User: The target is FAD assembly factor SdhE from Piscirickettsiaceae.

Target sequence: MTVESEQQLLQWKRLQFNCRRGNAEVEYLLSSYCHHLNPQNPHHRDQMDDLEALLSESDQTLFEWLLQSDTAESPGLIKIPDAFKPLIQAIRCFNRNMTT

Starting minibinder: NEEFEELEEEGLSPAERIIVRILRKGEFTREEAEEIYEALKEHHPEIFEEYKDELEYMLEIFDKGEVDEEFMRKMRKQFRDILRLLRREQ

Folding the sequences together gives this model.
Amino acid sequence: MTVESEQQLLQWKRLQFNCRRGNAEVEYLLSSYCHHLNPQNPHHRDQMDDLEALLSESDQTLFEWLLQSDTAESPGLIKIPDAFKPLIQAIRCFNRNMTT
Amino acid sequence: NEEFEELEEEGLSPAERIIVRILRKGEFTREEAEEIYEALKEHHPEIFEEYKDELEYMLEIFDKGEVDEEFMRKMRKQFRDILRLLRREQ
């Protein structure tokens, strides 16, 4: 195993670790999406990096973005940065098509 | 206060006893983490499969000497969640 491959696998495990959240539905959405990523697939590197950036956000922010952003703009909700919008949509759509 | 502080060791499984002890003292060793790993693998396979990657990451962080307070805080939260799952199996 190369040094780069070890770093990608460690990153993927770190992502799984950081998907554990205080809200069970947020945790489920994040973990399910992360689990489909393959750390040895170079086409998934950008997605893993993007997810890691998203996971630096607080539980409350992720709750609002993942669970409450379907509604029209409600006062007091934290706005989704444009950079995260494609990822948020991907996580929600991925989980809409899964059964567990 | 936390749910684990009210539990008596009577009636606790081996995995529950280790986790309760760890949560009460607020810190844990690699050996204790490995004991939880093995107890879950042997006696609670569905919970083990759900947390396997996180438990392996935990062991790797210990081996690398990269344990800090943020990591410990996140692990204590995950042990609390595992404890809740273990209590529901009863």
């Amino acid at each position: 195993m190369t040094v780069e491959s070890e770093q990608q696998l460690l990153q993927w495990k770190r992502l799984q670790f950081n998907c554990r959240r205080g809200n069970a539905e947020v945790e489920y959405l994040l973990s399910s999406y992360c689990h489909h990523l393959n750390p040895q697939n170079p086409h998934h590197r950008d997605q893993m990096d993007d997810l890691e950036a998203l996971l630096s956000e607080s539980d409350q922010t992720l709750f609002e973005w993942l669970l409450q952003s379907d509604t029209a703009e409600s006062p007091g909700l934290i706005k989704i940065p444009d950079a995260f919008k494609p990822l948020i949509q991907a996580i929600r759509c991925f989980n809409r098509n899964m059964t567990t | 206060n936390e749910e684990f502080e009210e539990l008596e060791e009577e009636g606790l499984s081996p995995a529950e006893r280790i986790i309760v002890r760890i949560l009460r003292k607020g810190e844990f060793t690699r050996e204790e983490a490995e004991e939880i790993y093995e107890a879950l693998k042997e006696h609670h396979p569905e919970i083990f499969e759900e947390y396997k990657d996180e438990l392996e990451y935990m062991l790797e962080i210990f081996d690398k000497g990269e344990v800090d307070e943020e990591f410990m805080r996140k692990m204590r939260k995950q042990f609390r969640d595992i404890l809740r799952l273990l209590r529901r199996e009863q």

Model: All structures and changes in binding discussed here are computed predictions, not measurements.

User: What does the binder mutation A39L do?

Model: Predicted affinity increases. Position 39, in helix 2, makes no lasting contact with the target as either residue. The larger leucine may fill out the binder's own core, though that is an inference. This variant becomes the parent, the design that the next mutations build on.

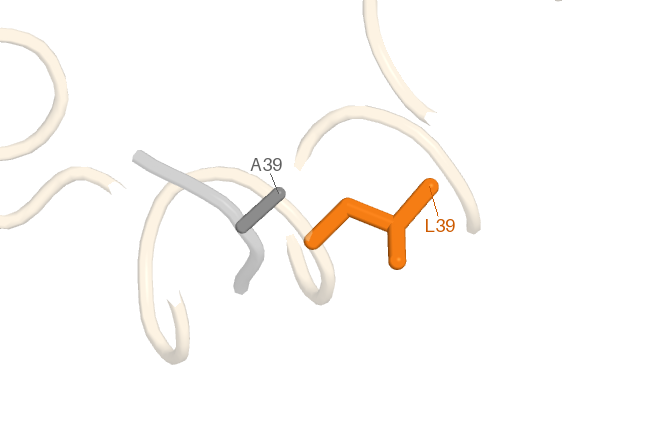
A39L, with no target residue near enough to draw; close-ups show old side chains in gray, new ones in orange and target residues in blue. Dashes in these pictures mark polar contacts in a single prediction; the description keeps to bonds found in a majority of the models.

User: What about E54P with D81S?

Model: The pair scores far below the parent and is dropped. In helix 3, E54 lies against the target's Q16, F17 and R20, forming a salt bridge with R20. In helix 4, D81 sits near the target's similarly charged E27. The variant has no reliable pose, and either mutation could be responsible.

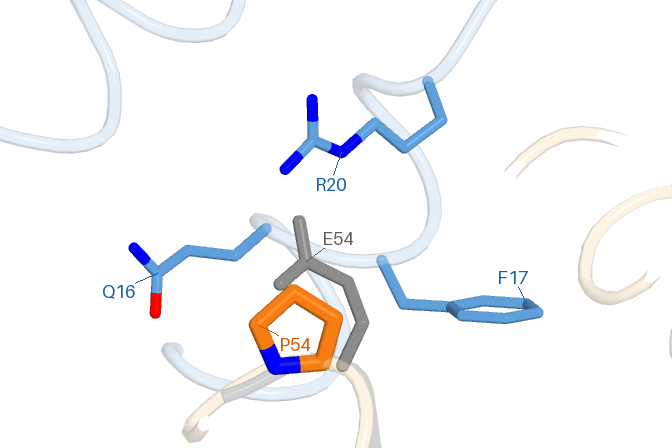
E54P beside target residues Q16, F17 and R20.

User: And E54P with F28A?

Model: This variant is predicted to bind better. P54 still rests on the target's Q16 and F17 but gives up the R20 salt bridge. The binder's Y51 now hydrogen-bonds to R20, while its E56 meets K13 and its M58 meets F17. Some contacts from binder residues E50, E60 and M75 disappear. Position 28 is in a loop away from the target. Neither mutation can be credited alone, and both join the parent.

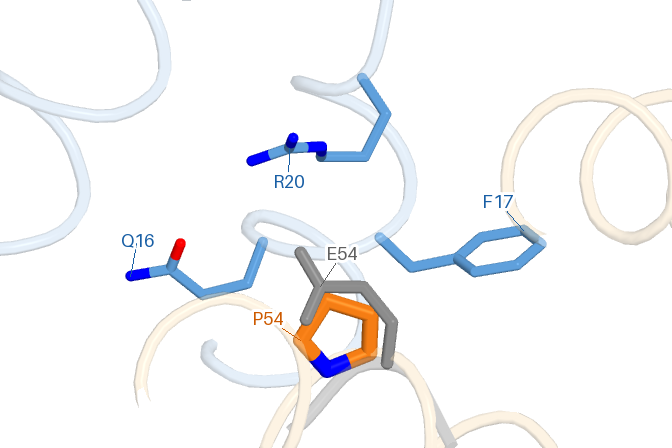
E54P with the target's Q16, F17 and R20.

User: How does D81S fare on its own?

Model: Predicted binding is much weaker, so D81 stays. Removing a negative charge near the target's E27 might seem helpful, but the binder's K77 loses its salt bridge to E27 and its contacts with R21, pairing with the target's D59 instead. The aspartate may help position its neighbors on helix 4.

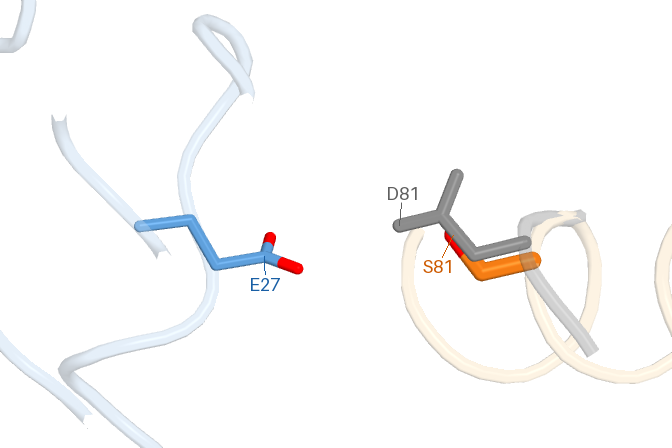
D81S and target residue E27.

User: What happens with K77R?

Model: It scores above the parent and is carried forward. On helix 4, the lysine bridges to the target's E27, leans on R21 and hydrogen-bonds to that residue's backbone. The arginine keeps the positive charge but only brushes the target's R20, R21, G22 and D59, so the contacts do not explain the gain.

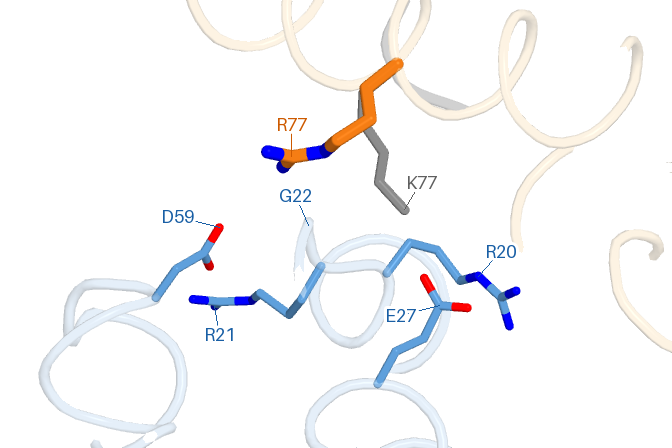
K77R among target residues R20, R21, G22, E27 and D59.

User: What does Q78N do next door?

Model: Predicted affinity decreases sharply. Q78 hydrogen-bonds to the backbone of the target's F17 and nestles against F17 and R20. Asparagine does the same, but surrounding contacts shift: the binder's E50 no longer lies against R20, and its D53 trades Q16 for K13. Perhaps the shorter side chain keeps its bond only by pulling the interface out of alignment. The parent keeps Q78.

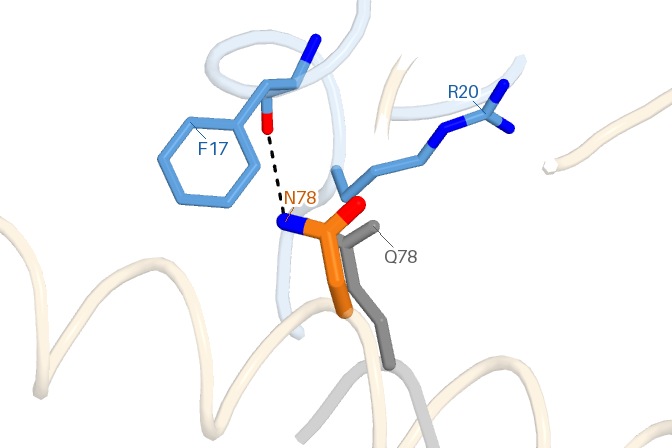
Q78N next to the target's F17 and R20.

User: Suppose Q78N comes with I18L.

Model: That variant is far less likely to bind, by the model, and is set aside. Binder position 18, in helix 1, is off the interface either way. N78 retains the glutamine's contacts, and E50 again loses its close fit against the target's R20.

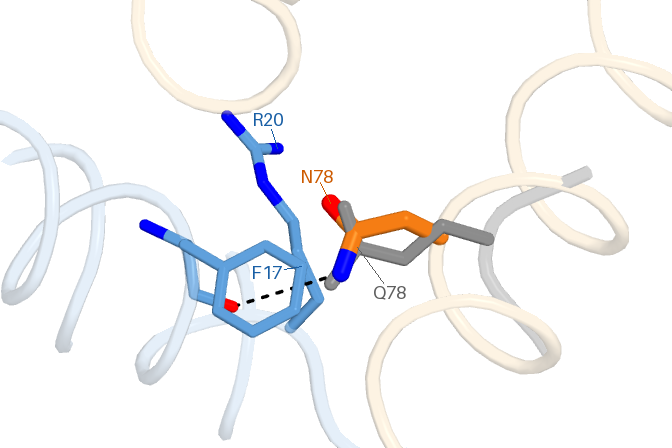
Q78N, shown with target residues F17 and R20.

User: How about E46R?

Model: Predicted binding is essentially unchanged. Neither side chain at this helix 3 position steadily touches the target, which probably explains why reversing the charge matters so little. E46 remains.

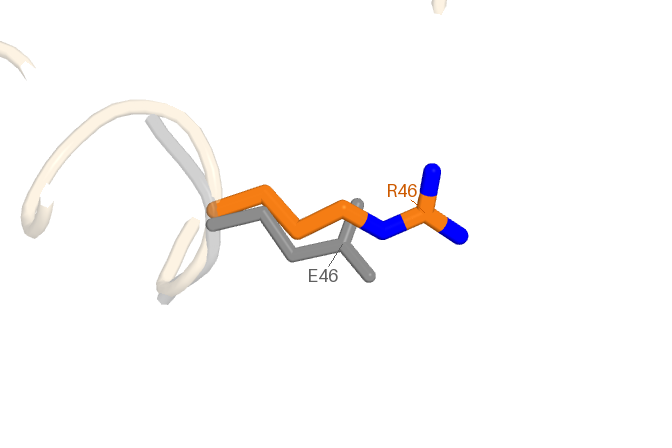
E46R, with no target residue within drawing distance.

User: What comes of combining D53G and D81S?

Model: The combination is predicted to bind much worse and is not kept. D53, in helix 3, rests against the target's W12 and Q16, whereas glycine only grazes K13 and Q16 and may loosen the helix. S81 hardly reaches the target's E27, and the binder's R77 ends up near the target's positive R21. D81S is costly alone, so the glycine's share is unclear.

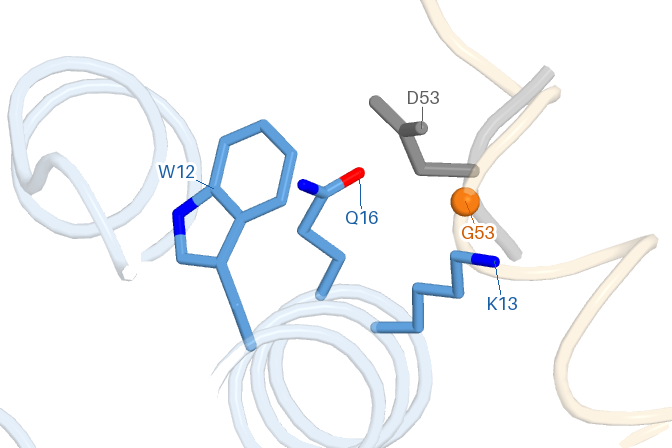
D53G facing target residues W12, K13 and Q16.

User: And Y51Q?

Model: It scores far below the parent, which keeps Y51. This helix 3 tyrosine both lies against the target's R20 and hydrogen-bonds to it. Glutamine can form hydrogen bonds too, but offers no broad ring for an arginine to lean on. That may be the missing feature, although the modelled complex is too uncertain to show it.

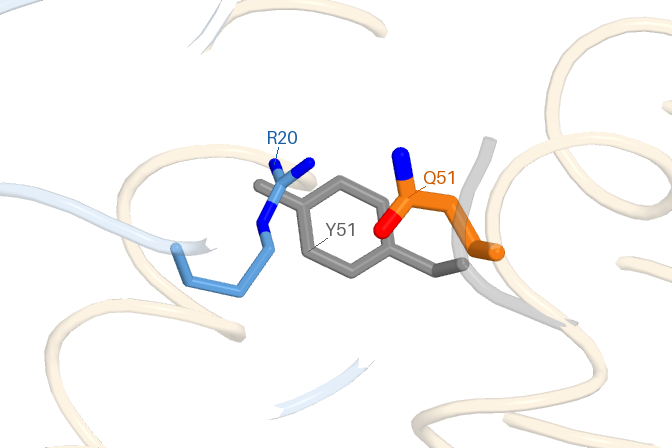
Y51Q beside the target's R20.

User: What is the effect of F71Y?

Model: Predicted affinity decreases steeply, and F71 stays. From helix 4, this phenylalanine presses against the target's F17. With tyrosine, no dependable pose emerges. The added hydroxyl plausibly crowds a nonpolar spot, or is buried there without a partner.

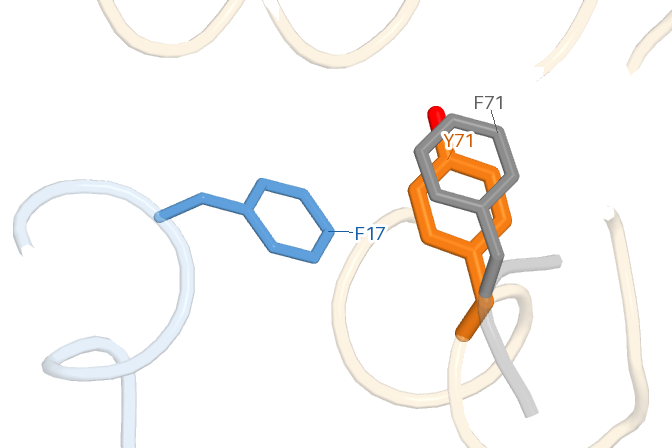
F71Y and target residue F17.

User: What if Q78N is paired with Q90N?

Model: Predicted binding is far weaker, and neither mutation is retained. Position 90, at the binder's tail, stays clear of the target. N78 holds on to the target's F17 and R20, and the binder's K74 and M75 add contacts with N18 and F17 respectively, but E50 loses its packing against R20. New contacts need not mean a better score.

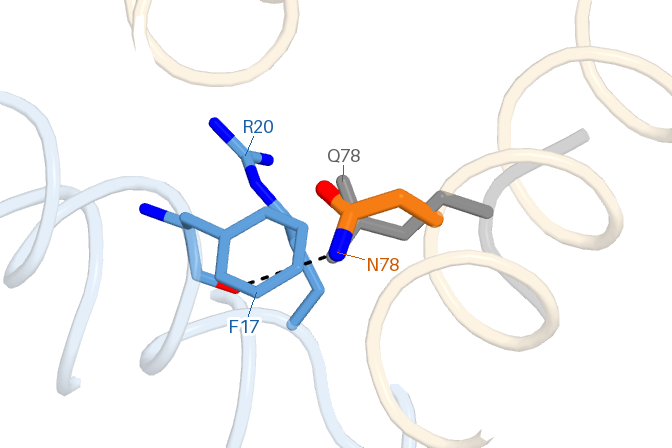
Q78N against the target's F17 and R20.

User: And K64R together with Q78N?

Model: This variant is predicted to bind worse, so the parent stands. Lysine and arginine at position 64, in helix 3, both just skim the target's L10. N78 keeps the usual contacts, while binder residues E50 and D53 stop packing against R20 and Q16. The drop is milder than with Q78N alone, for reasons the contacts leave unclear.

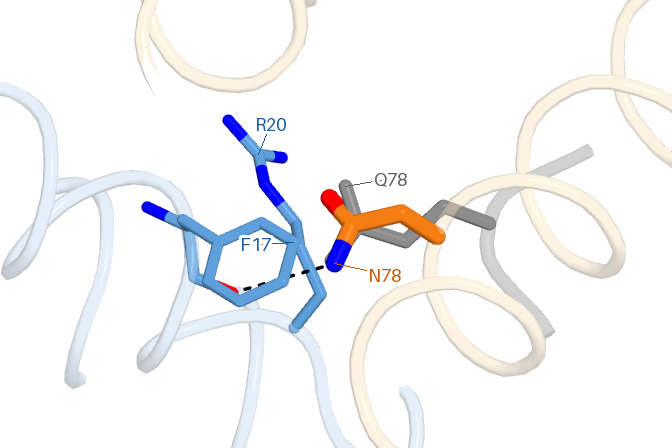
Q78N near target residues F17 and R20.

User: What do D53M and M58W do?

Model: Together they make the design much less likely to bind, by the model, and both are discarded. In the parent's helix 3, D53 touches the target's W12 and Q16, and M58 touches F17. The variant cannot be placed with confidence. Tryptophan may be too bulky beside F17, but the methionine at 53 could also be at fault.

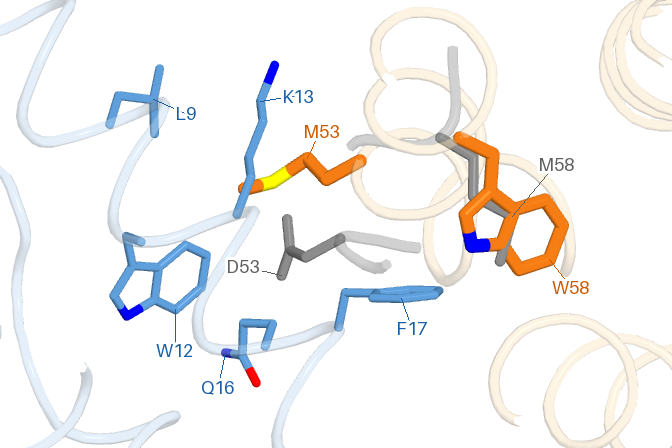
D53M and M58W with target residues L9, W12, K13, Q16 and F17.

User: What about reverting position 54 with P54E?

Model: It scores about level with the parent, so P54 remains. Glutamate keeps the contacts with the target's Q16 and F17 and restores the R20 salt bridge. The binder's E50 swaps its packing on R20 for a backbone hydrogen bond, and E60 pairs with the target's K13, while Y51 loses its hydrogen bond to R20. These exchanges may cancel. The result hints that F28A mattered in the earlier gain, though it is never tested alone.

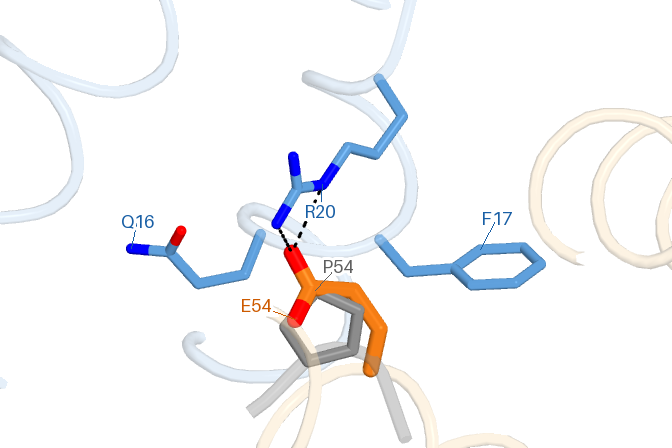
P54E alongside the target's Q16, F17 and R20.

User: How does F71Y with K74Y turn out?

Model: The variant is predicted to bind far worse and is left behind. Both helix 4 residues normally flank the target's F17, and K74 also hydrogen-bonds to N18. The double mutant has no trustworthy pose. Since F71Y alone has a similar effect, little can be concluded about K74Y.

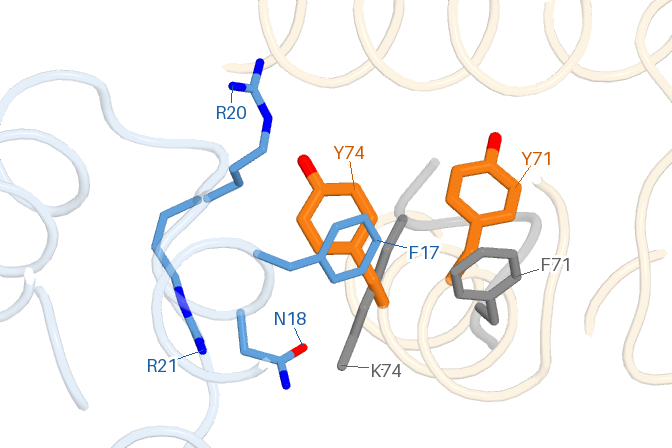
K74Y and F71Y with target residues F17, N18, R20 and R21.

User: And F71L?

Model: Predicted affinity holds about steady. Leucine sits against the target's F17 as phenylalanine does, and the binder's M75 joins that contact. Taken with the tyrosine result, this suggests the position needs a nonpolar side chain, with the ring optional. The parent keeps F71.

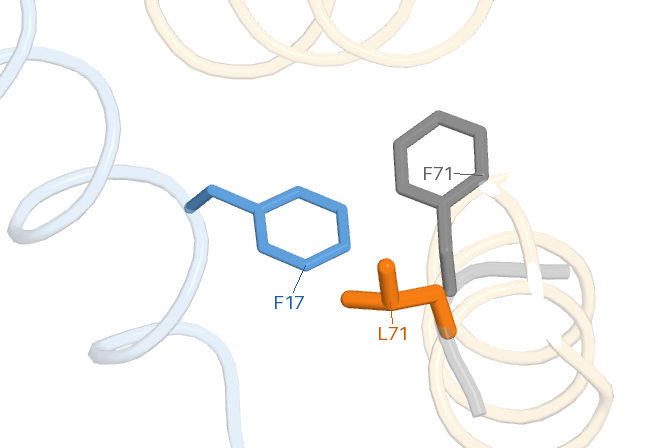
F71L next to the target's F17.

User: What happens with E50R and Y57R?

Model: Predicted binding is much weaker, and the parent is unchanged. In helix 3, E50 forms a salt bridge with the target's R20, despite lying near the acidic E27. Y57 spreads across the target's L10, K13, R14 and F17. No convincing pose is found with the arginines. Both would bring positive charge to an already positive surface, a likely problem, but their effects cannot be separated.

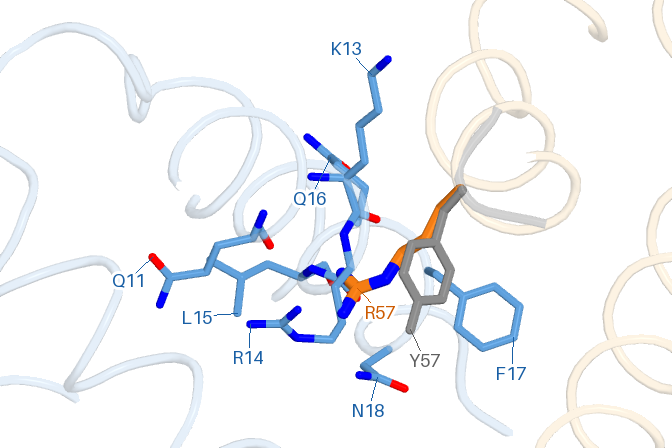
Y57R, overlaid on the parent's pose, with target residues Q11, K13, R14, L15, Q16, F17 and N18.

User: Which design is best overall?

Model: The one carrying F28A, A39L, E54P and K77R. It scores far above the starting design, and its predicted interface is confident.

Final sequence: NEEFEELEEEGLSPAERIIVRILRKGEATREEAEEIYELLKEHHPEIFEEYKDPLEYMLEIFDKGEVDEEFMRKMRRQFRDILRLLRREQ

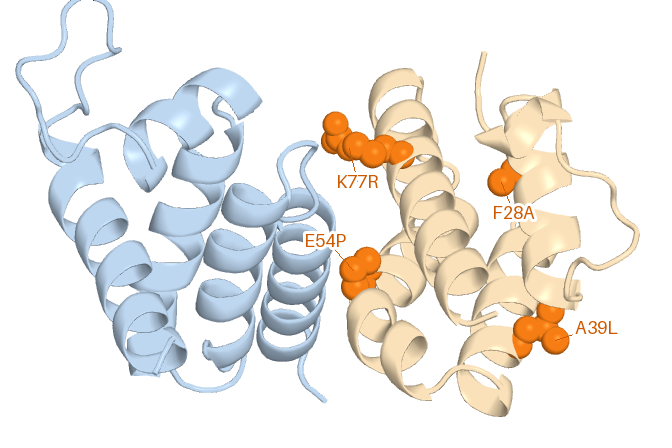
The final complex, with the target in pale blue, the binder in pale orange and side chains that differ from the start as orange spheres.

User: So what does this target want from a binder?

Model: The predictions favor helices 3 and 4 closing around the target's F17 and R20. F17 is surrounded by the binder's P54, Y57, M58, F71, K74 and Q78. Position 71 suits a nonpolar phenylalanine or leucine, position 78 needs glutamine's reach to the F17 backbone, and position 54 accepts proline or glutamate.

For the target's R20, the favored partners are tyrosine at 51 and an acid at 50. Around the edges, the binder's D53 meets W12 and Q16, E56 pairs with K13, E60 touches L10, and K74 hydrogen-bonds to N18. Arginine is preferred to lysine at 77, and aspartate to serine at 81, although the contacts do not fully explain either preference. Positions away from the interface can matter too, as leucine at 39 shows.

The predictions argue against Y51Q, F71Y, Q78N and D81S. Extra bulk at 53 and 58, or positive charge at 50 and 57, also looks unfavorable, though that evidence comes only from paired mutations.